Interviewer: The target is the tRNA threonylcarbamoyladenosine biosynthesis protein TsaE from a Bacteroidota bacterium: MVFKVVDLEQSFPLMMDYLLSQDQQKNIYLLKGDLGSGKTTFVKEFVQYLGGEGVHVDSPTFSIVNTYDFTGKIIHHFDLYRLESLEEIEDIGFMEYIDSGNTCFIEWPEKIAEFLPIERVVHIGITVSLNECREYSFS

The starting binder is a nanobody: QVQLQESGGGLVQAGGSLRLSCAVSGITFSETNMYWYRQAPGKQRELVAIIGKNDIIIYADSAKGRFTISRDNTKNTVYLQMDNLKPEDTAVYYCNAVRDRVHYWGQGTQVTVSS

Structure prediction before any mutation:
Amino acid sequence: MVFKVVDLEQSFPLMMDYLLSQDQQKNIYLLKGDLGSGKTTFVKEFVQYLGGEGVHVDSPTFSIVNTYDFTGKIIHHFDLYRLESLEEIEDIGFMEYIDSGNTCFIEWPEKIAEFLPIERVVHIGITVSLNECREYSFS
Amino acid sequence: QVQLQESGGGLVQAGGSLRLSCAVSGITFSETNMYWYRQAPGKQRELVAIIGKNDIIIYADSAKGRFTISRDNTKNTVYLQMDNLKPEDTAVYYCNAVRDRVHYWGQGTQVTVSS
Repeated sequence: MVFKVVDLEQSFPLMMDYLLSQDQQKNIYLLKGDLGSGKTTFVKEFVQYLGGEGVHVDSPTFSIVNTYDFTGKIIHHFDLYRLESLEEIEDIGFMEYIDSGNTCFIEWPEKIAEFLPIERVVHIGITVSLNECREYSFS
Repeated sequence: QVQLQESGGGLVQAGGSLRLSCAVSGITFSETNMYWYRQAPGKQRELVAIIGKNDIIIYADSAKGRFTISRDNTKNTVYLQMDNLKPEDTAVYYCNAVRDRVHYWGQGTQVTVSS
């Protein structure tokens, strides 16, 4: 499923209503896109949409994982860009976060995607077009 | 009680057109985001088109260039104009209303496109 988004603020709730209507076992979101494509912004809008308006969502590029706890929801937000190996990913306790059953957003998931429980995974692709539109793919 | 009633389905020859309607009651329609889905036999239900309460429109790739979604807030109705129909468009078409993250579904209307 591909969404072409011109007015991000107006379109994002529509896209979230679609995404959250999917299989409720799906709660691991793999974010793929170039630097600056809007991966962290997607997580910010998702948290805000679920009632996390006061929650500060930043890129976890240096912290590796940020956890957002709001309104009885827990979301783990990873950025694996700086980790070079599966061993480094395991060293941060990555699988303990996955096994918690909480919602996970994973930026730069390429090294670990094949090891995740497929029944929980949604692939989110983000591309920026020349007209400042974004295309969001869900698979 | 929220109710969605699809209509306008039927049998049509390939290359033909149909206009689906979905009448909505029991909810403030002007504050409601409207979706069209379709489901062919033995396949998963798939999104066709979205029209938001602010008239933002999004099409699935399969619908682009052939289908047009619209809404009439005075009649509490969403429409799907389907042109240049193909046999692969054969499905049950469902409207879906969403407000405050709560989803309401119609019973669907059958569209059959003969070759």

Where do they meet?

Designer: The site includes the target's strand residues M1, F3 and V5 and helical residues Q10, S11, L14, D17, Y18 and Y49. Numbering is sequential along each chain, and all mutations are in the binder. Every structure and binding change here is computed, not measured.

Interviewer: Take I56V+Y59K+R101Q. In CDR2, I56 rests against target Q10 and L14, and Y59 grazes target V2. In CDR3, R101 contacts target Y49 and hydrogen-bonds to its backbone. Would this variant outcompete the start?

Designer: Plausibly yes, by prediction, so it becomes the baseline. V56 and K59 keep their contacts, Q101 meets target Y49 without the hydrogen bond, and binder I58 gains target S11. The smaller valine may let CDR2 settle, but no mutation is isolated.

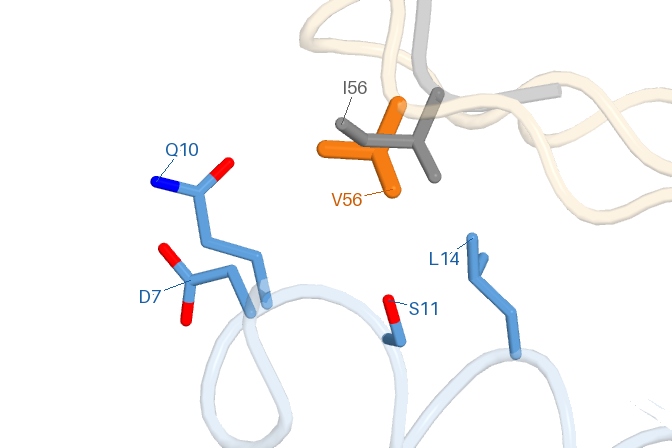
I56V near target Q10 and L14, with the old side chain gray, the new orange and target residues blue. Throughout, dashed lines are the polar contacts of just the one model drawn; the description keeps to bonds found in a majority of the models.

Interviewer: In N33V+I58Y, CDR1's N33 starts against target L14, and I58 against target F3, S11 and L14. Would this be preferred?

Designer: No, the baseline is predicted to bind far better. The variant has no reliable pose, so contacts cannot explain why.

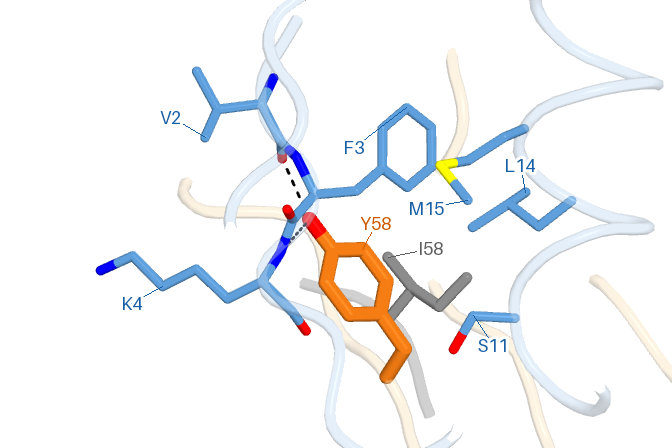
I58Y near target F3, S11 and L14.

Interviewer: I58D+Q101Y changes that isoleucine and the glutamine beside target Y49. Is it expected to enhance or reduce affinity?

Designer: It is expected to reduce it greatly. The placement is uncertain, but burying a charge against target F3 and L14 would probably be costly.

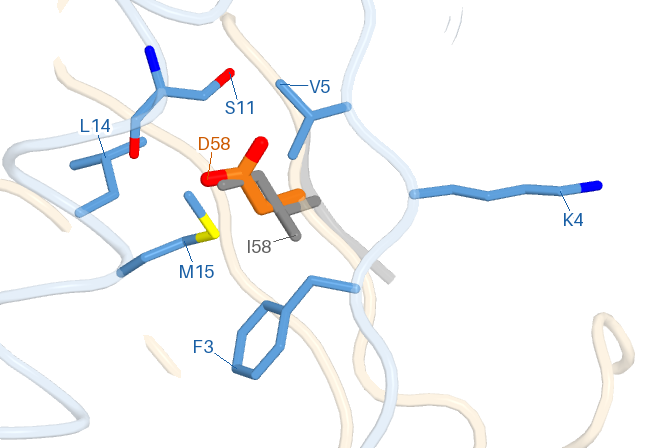
I58D overlaid on the baseline pose, near target F3 and L14.

Interviewer: Y35F+I50T+Q101E changes Q101 again, plus Y35, which hydrogen-bonds to target L14's backbone, and I50, which contacts target F3 and L14. Would it outcompete the baseline?

Designer: No, it is predicted to lose badly, with no dependable pose. Phenylalanine lacks the bonding hydroxyl and threonine offers less hydrophobic surface; either could matter.

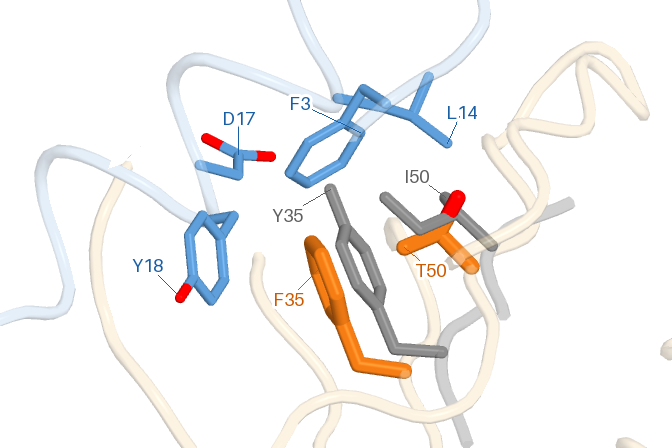
Y35F+I50T near target F3, L14 and Y18.

Interviewer: N33E+Y35D+G52F alters three neighbors of target L14, which CDR2's G52 only brushes. Which design is preferred?

Designer: The baseline, by a wide predicted margin. The variant's geometry is unresolved, though two new acids near target D17 might be repelled.

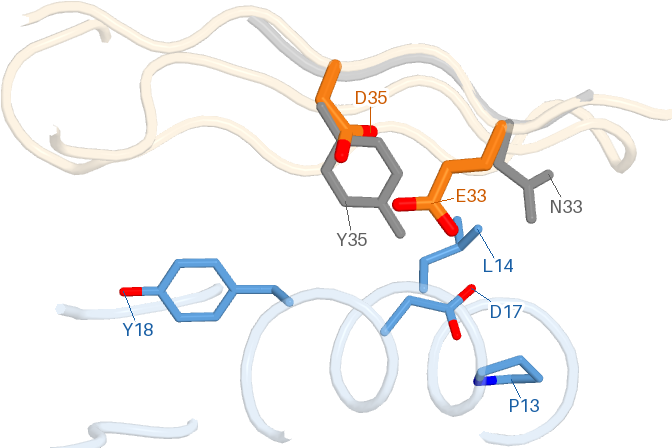
Y35D+N33E overlaid on the baseline pose, near target L14 and D17.

Interviewer: Y35W+G52Y+K59N enlarges two of those neighbors and replaces the lysine grazing target V2. Does affinity rise or fall?

Designer: It is expected to fall steeply. No trustworthy pose emerges; the larger rings may crowd the target helix.

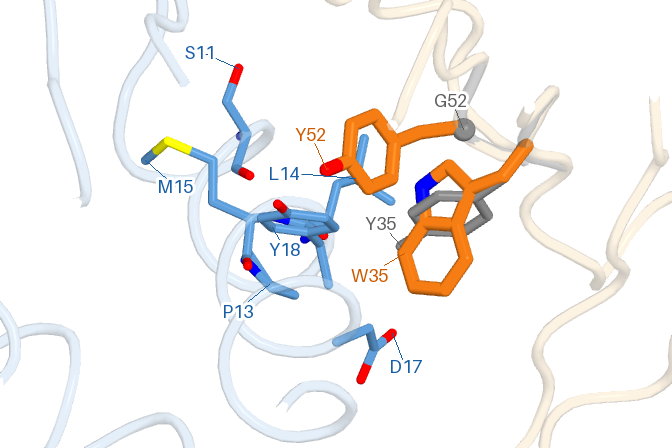
Y35W+G52Y overlaid on the baseline pose, near target L14 and Y18.

Interviewer: G52S+V98I adds a little bulk at the glycine by target L14 and the CDR3 valine against target D17. Could it beat the baseline?

Designer: No, it is predicted to lose heavily and cannot be placed reliably. Space may be tight at either position, but that is a guess.

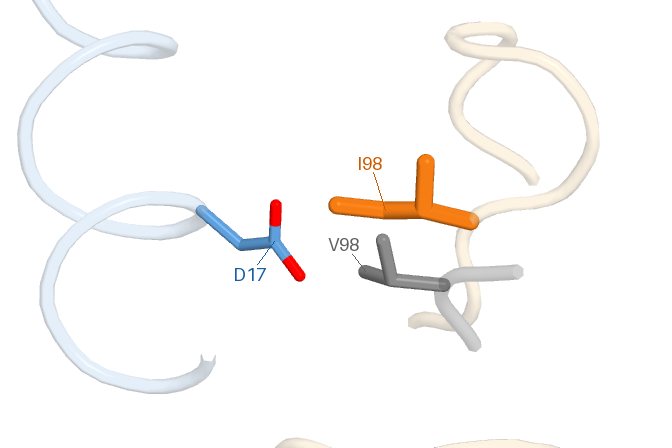
V98I overlaid on the baseline pose, near target D17.

Interviewer: N54D+Q101G replaces CDR2's hydrogen-bond partner for target Q10 and the glutamine against target Y49. Would it be favored?

Designer: No, the baseline is modelled to bind better. D54 only skims target Q10, and G101 leaves target Y49 and brushes D17. Binder D61 gains target V2, apparently too little compensation.

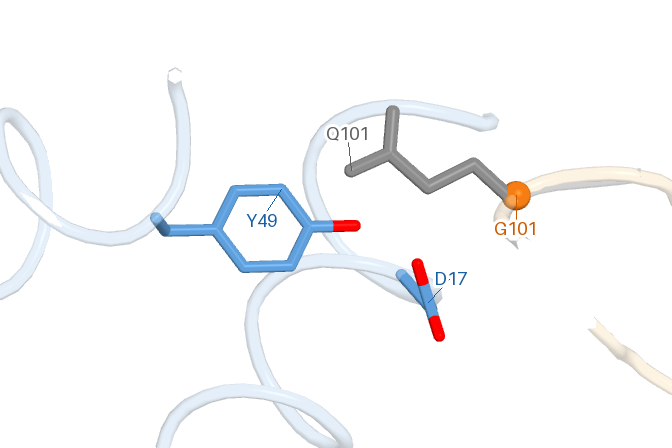
Q101G near target D17 and Y49.

Interviewer: N33D+I50L+N54Q changes two residues lying on target L14 and that same partner of target Q10. Enhancing or reducing?

Designer: Expected to be strongly reducing. Two mutations are conservative, but without a credible pose the cause stays open.

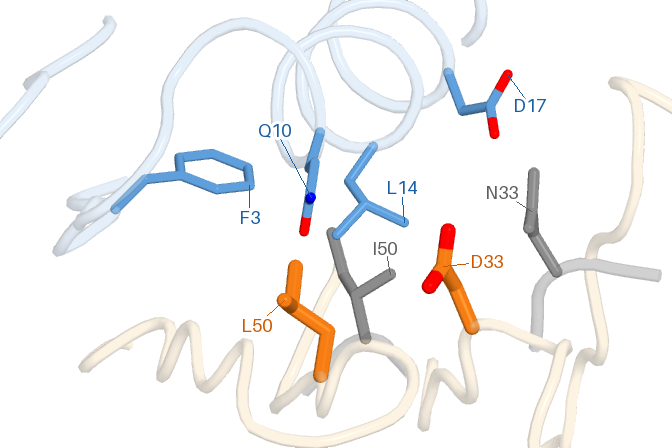
I50L+N33D near target F3, L14 and D17.

Interviewer: In I58F+V102T, I58 starts against target F3, S11 and L14, while CDR3's V102 has no steady contact. Would this outcompete the baseline?

Designer: Yes, it is predicted to, and both mutations carry forward. F58 keeps those partners and adds target V5, while T102 makes no lasting contact. Binder Y35 gains target Y18, although framework L47 loses target F3 and framework A60 loses target M1. The ring plausibly fills the hydrophobic patch better, but T102 may contribute.

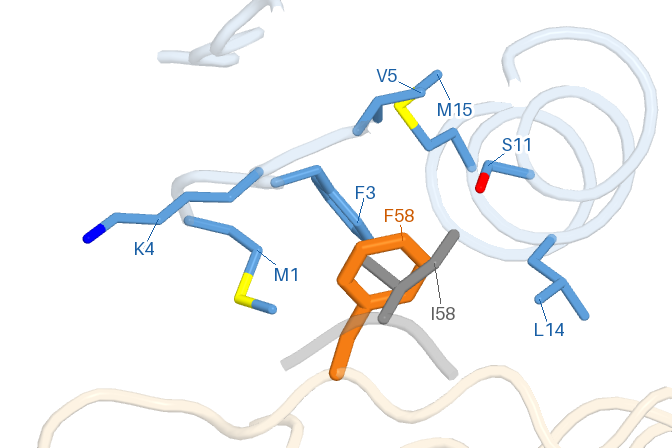
I58F near target F3, V5, S11 and L14.

Interviewer: Y35R+F58T+V98K replaces that ring, the tyrosine on target L14 and Y18, and the valine on target D17. Is it preferred?

Designer: No, the new baseline is predicted to bind far better. No pose is dependable; losing two aromatic contacts may outweigh any attraction to target D17.

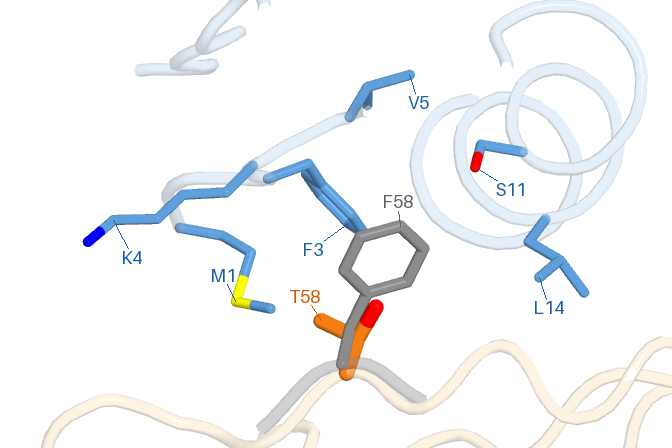
F58T overlaid on the baseline pose, near target F3, V5 and L14.

Interviewer: N33D+G52D+F58L changes three residues around target L14. What is expected of affinity?

Designer: A large reduction, with the placement uncertain. Acids probably suit that hydrophobic neighborhood poorly, and leucine may cover less of it.

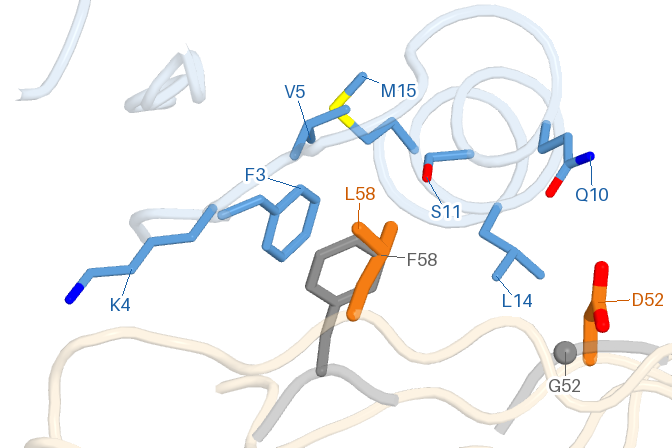
F58L+G52D near target F3, V5 and L14.

Interviewer: G52Y+N54H puts rings where G52 brushes target L14 and N54 now only grazes target Q10. Would it win against the baseline?

Designer: No, it is predicted to trail far behind. There is no convincing pose, though crowding at binder position 52 would fit the earlier variants.

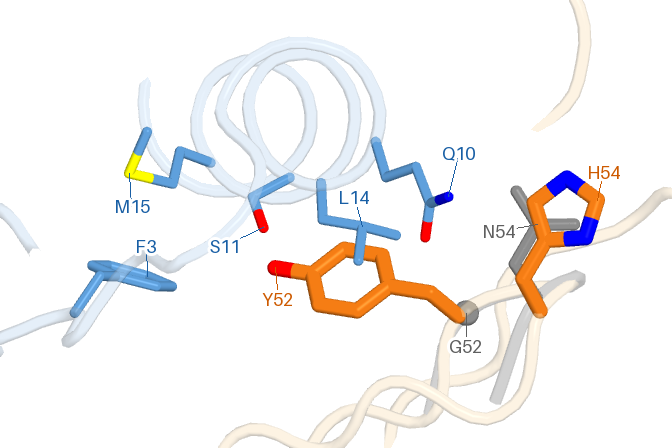
G52Y+N54H overlaid on the baseline pose, near target Q10 and L14.

Interviewer: Y35W+N54T changes that asparagine and the tyrosine engaging target L14 and Y18. Which engages the target better?

Designer: The baseline, by a large computed margin. T54 hydrogen-bonds to target Q10 and W35 lies against target D17 and Y18. However, the bond to target L14's backbone disappears, and framework Y37 loses target Y18. Those losses probably outweigh the gains.

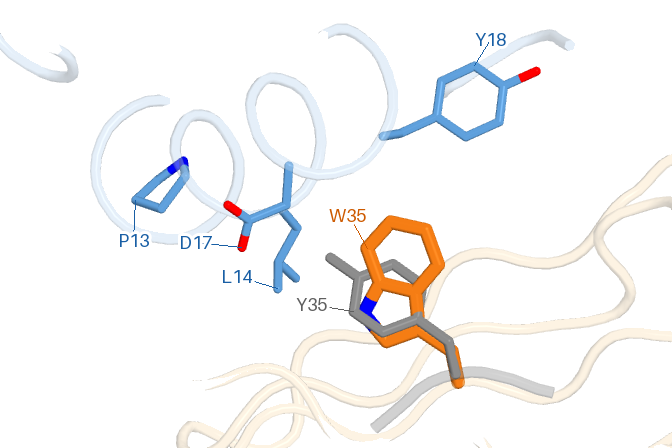
Y35W near target L14, D17 and Y18.

Interviewer: Y35M+G52L+F58Y again alters three neighbors of target L14, including the ring on target F3 and V5. Would it enhance or reduce affinity?

Designer: A sharp reduction is expected, without a reliable pose. A missing hydrogen bond, crowding or a buried hydroxyl could each be responsible.

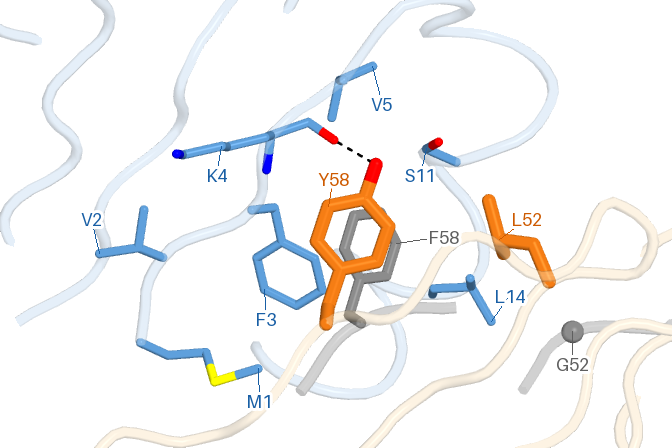
F58Y+G52L near target F3, V5 and L14.

Interviewer: In T32V+K59Y, CDR1's T32 has no steady contact, and K59 now grazes target M1. Would this outcompete the baseline?

Designer: Plausibly yes; it is predicted to bind better and becomes the baseline. V32 has no steady contact either, and the restored Y59 only grazes target M1. Binder N54 gains a hydrogen bond to target Q10's backbone, so the effect may be indirect.

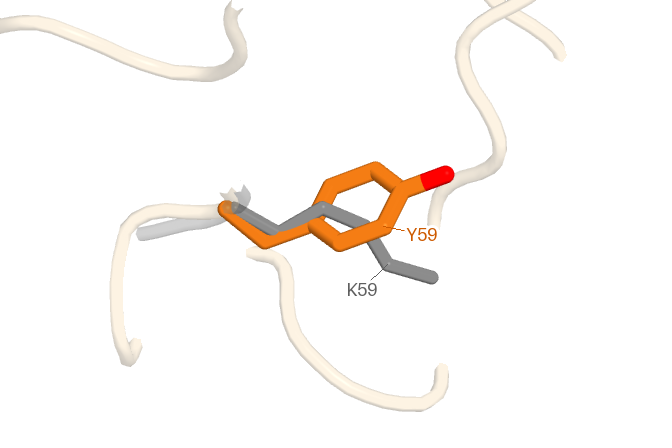
K59Y, with no target residue close enough to draw.

Interviewer: Which design is best overall?

Designer: That one, carrying T32V+I56V+I58F+R101Q+V102T and predicted to bind far better than the start: QVQLQESGGGLVQAGGSLRLSCAVSGITFSEVNMYWYRQAPGKQRELVAIIGKNDVIFYADSAKGRFTISRDNTKNTVYLQMDNLKPEDTAVYYCNAVRDQTHYWGQGTQVTVSS

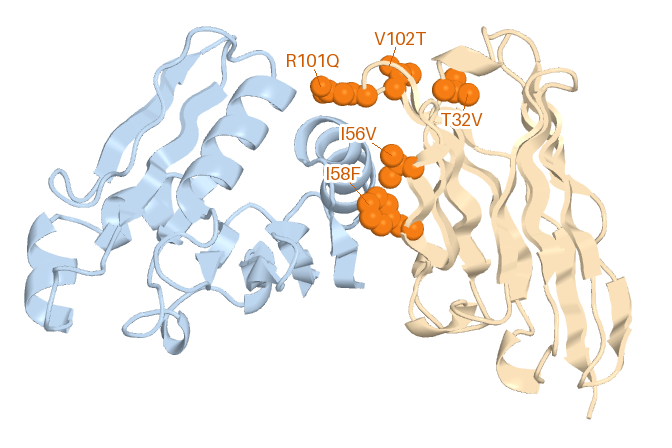
The final complex, with the target pale blue, the binder pale orange and side chains that differ from the start as orange spheres.

Interviewer: What does this target want from a binder?

Designer: The predictions favor hydrophobic cover for target L14 from binder I50, V56 and F58, with that phenylalanine also reaching target F3 and V5. They favor tyrosine at binder position 35, bonding to target L14's backbone and joining binder Y37 and L47 against target Y18. At the edges, binder N54 and Q101 offer neutral polar groups to the backbones of target Q10 and Y49, while binder V98 and H103 meet target D17.

They disfavor acids around the hydrophobic patch and anything larger than glycine at binder position 52. Every variant replacing binder N33, Y35, I50, G52 or V98 is predicted to fare far worse, although each carries other mutations, so no single residue is shown to be essential.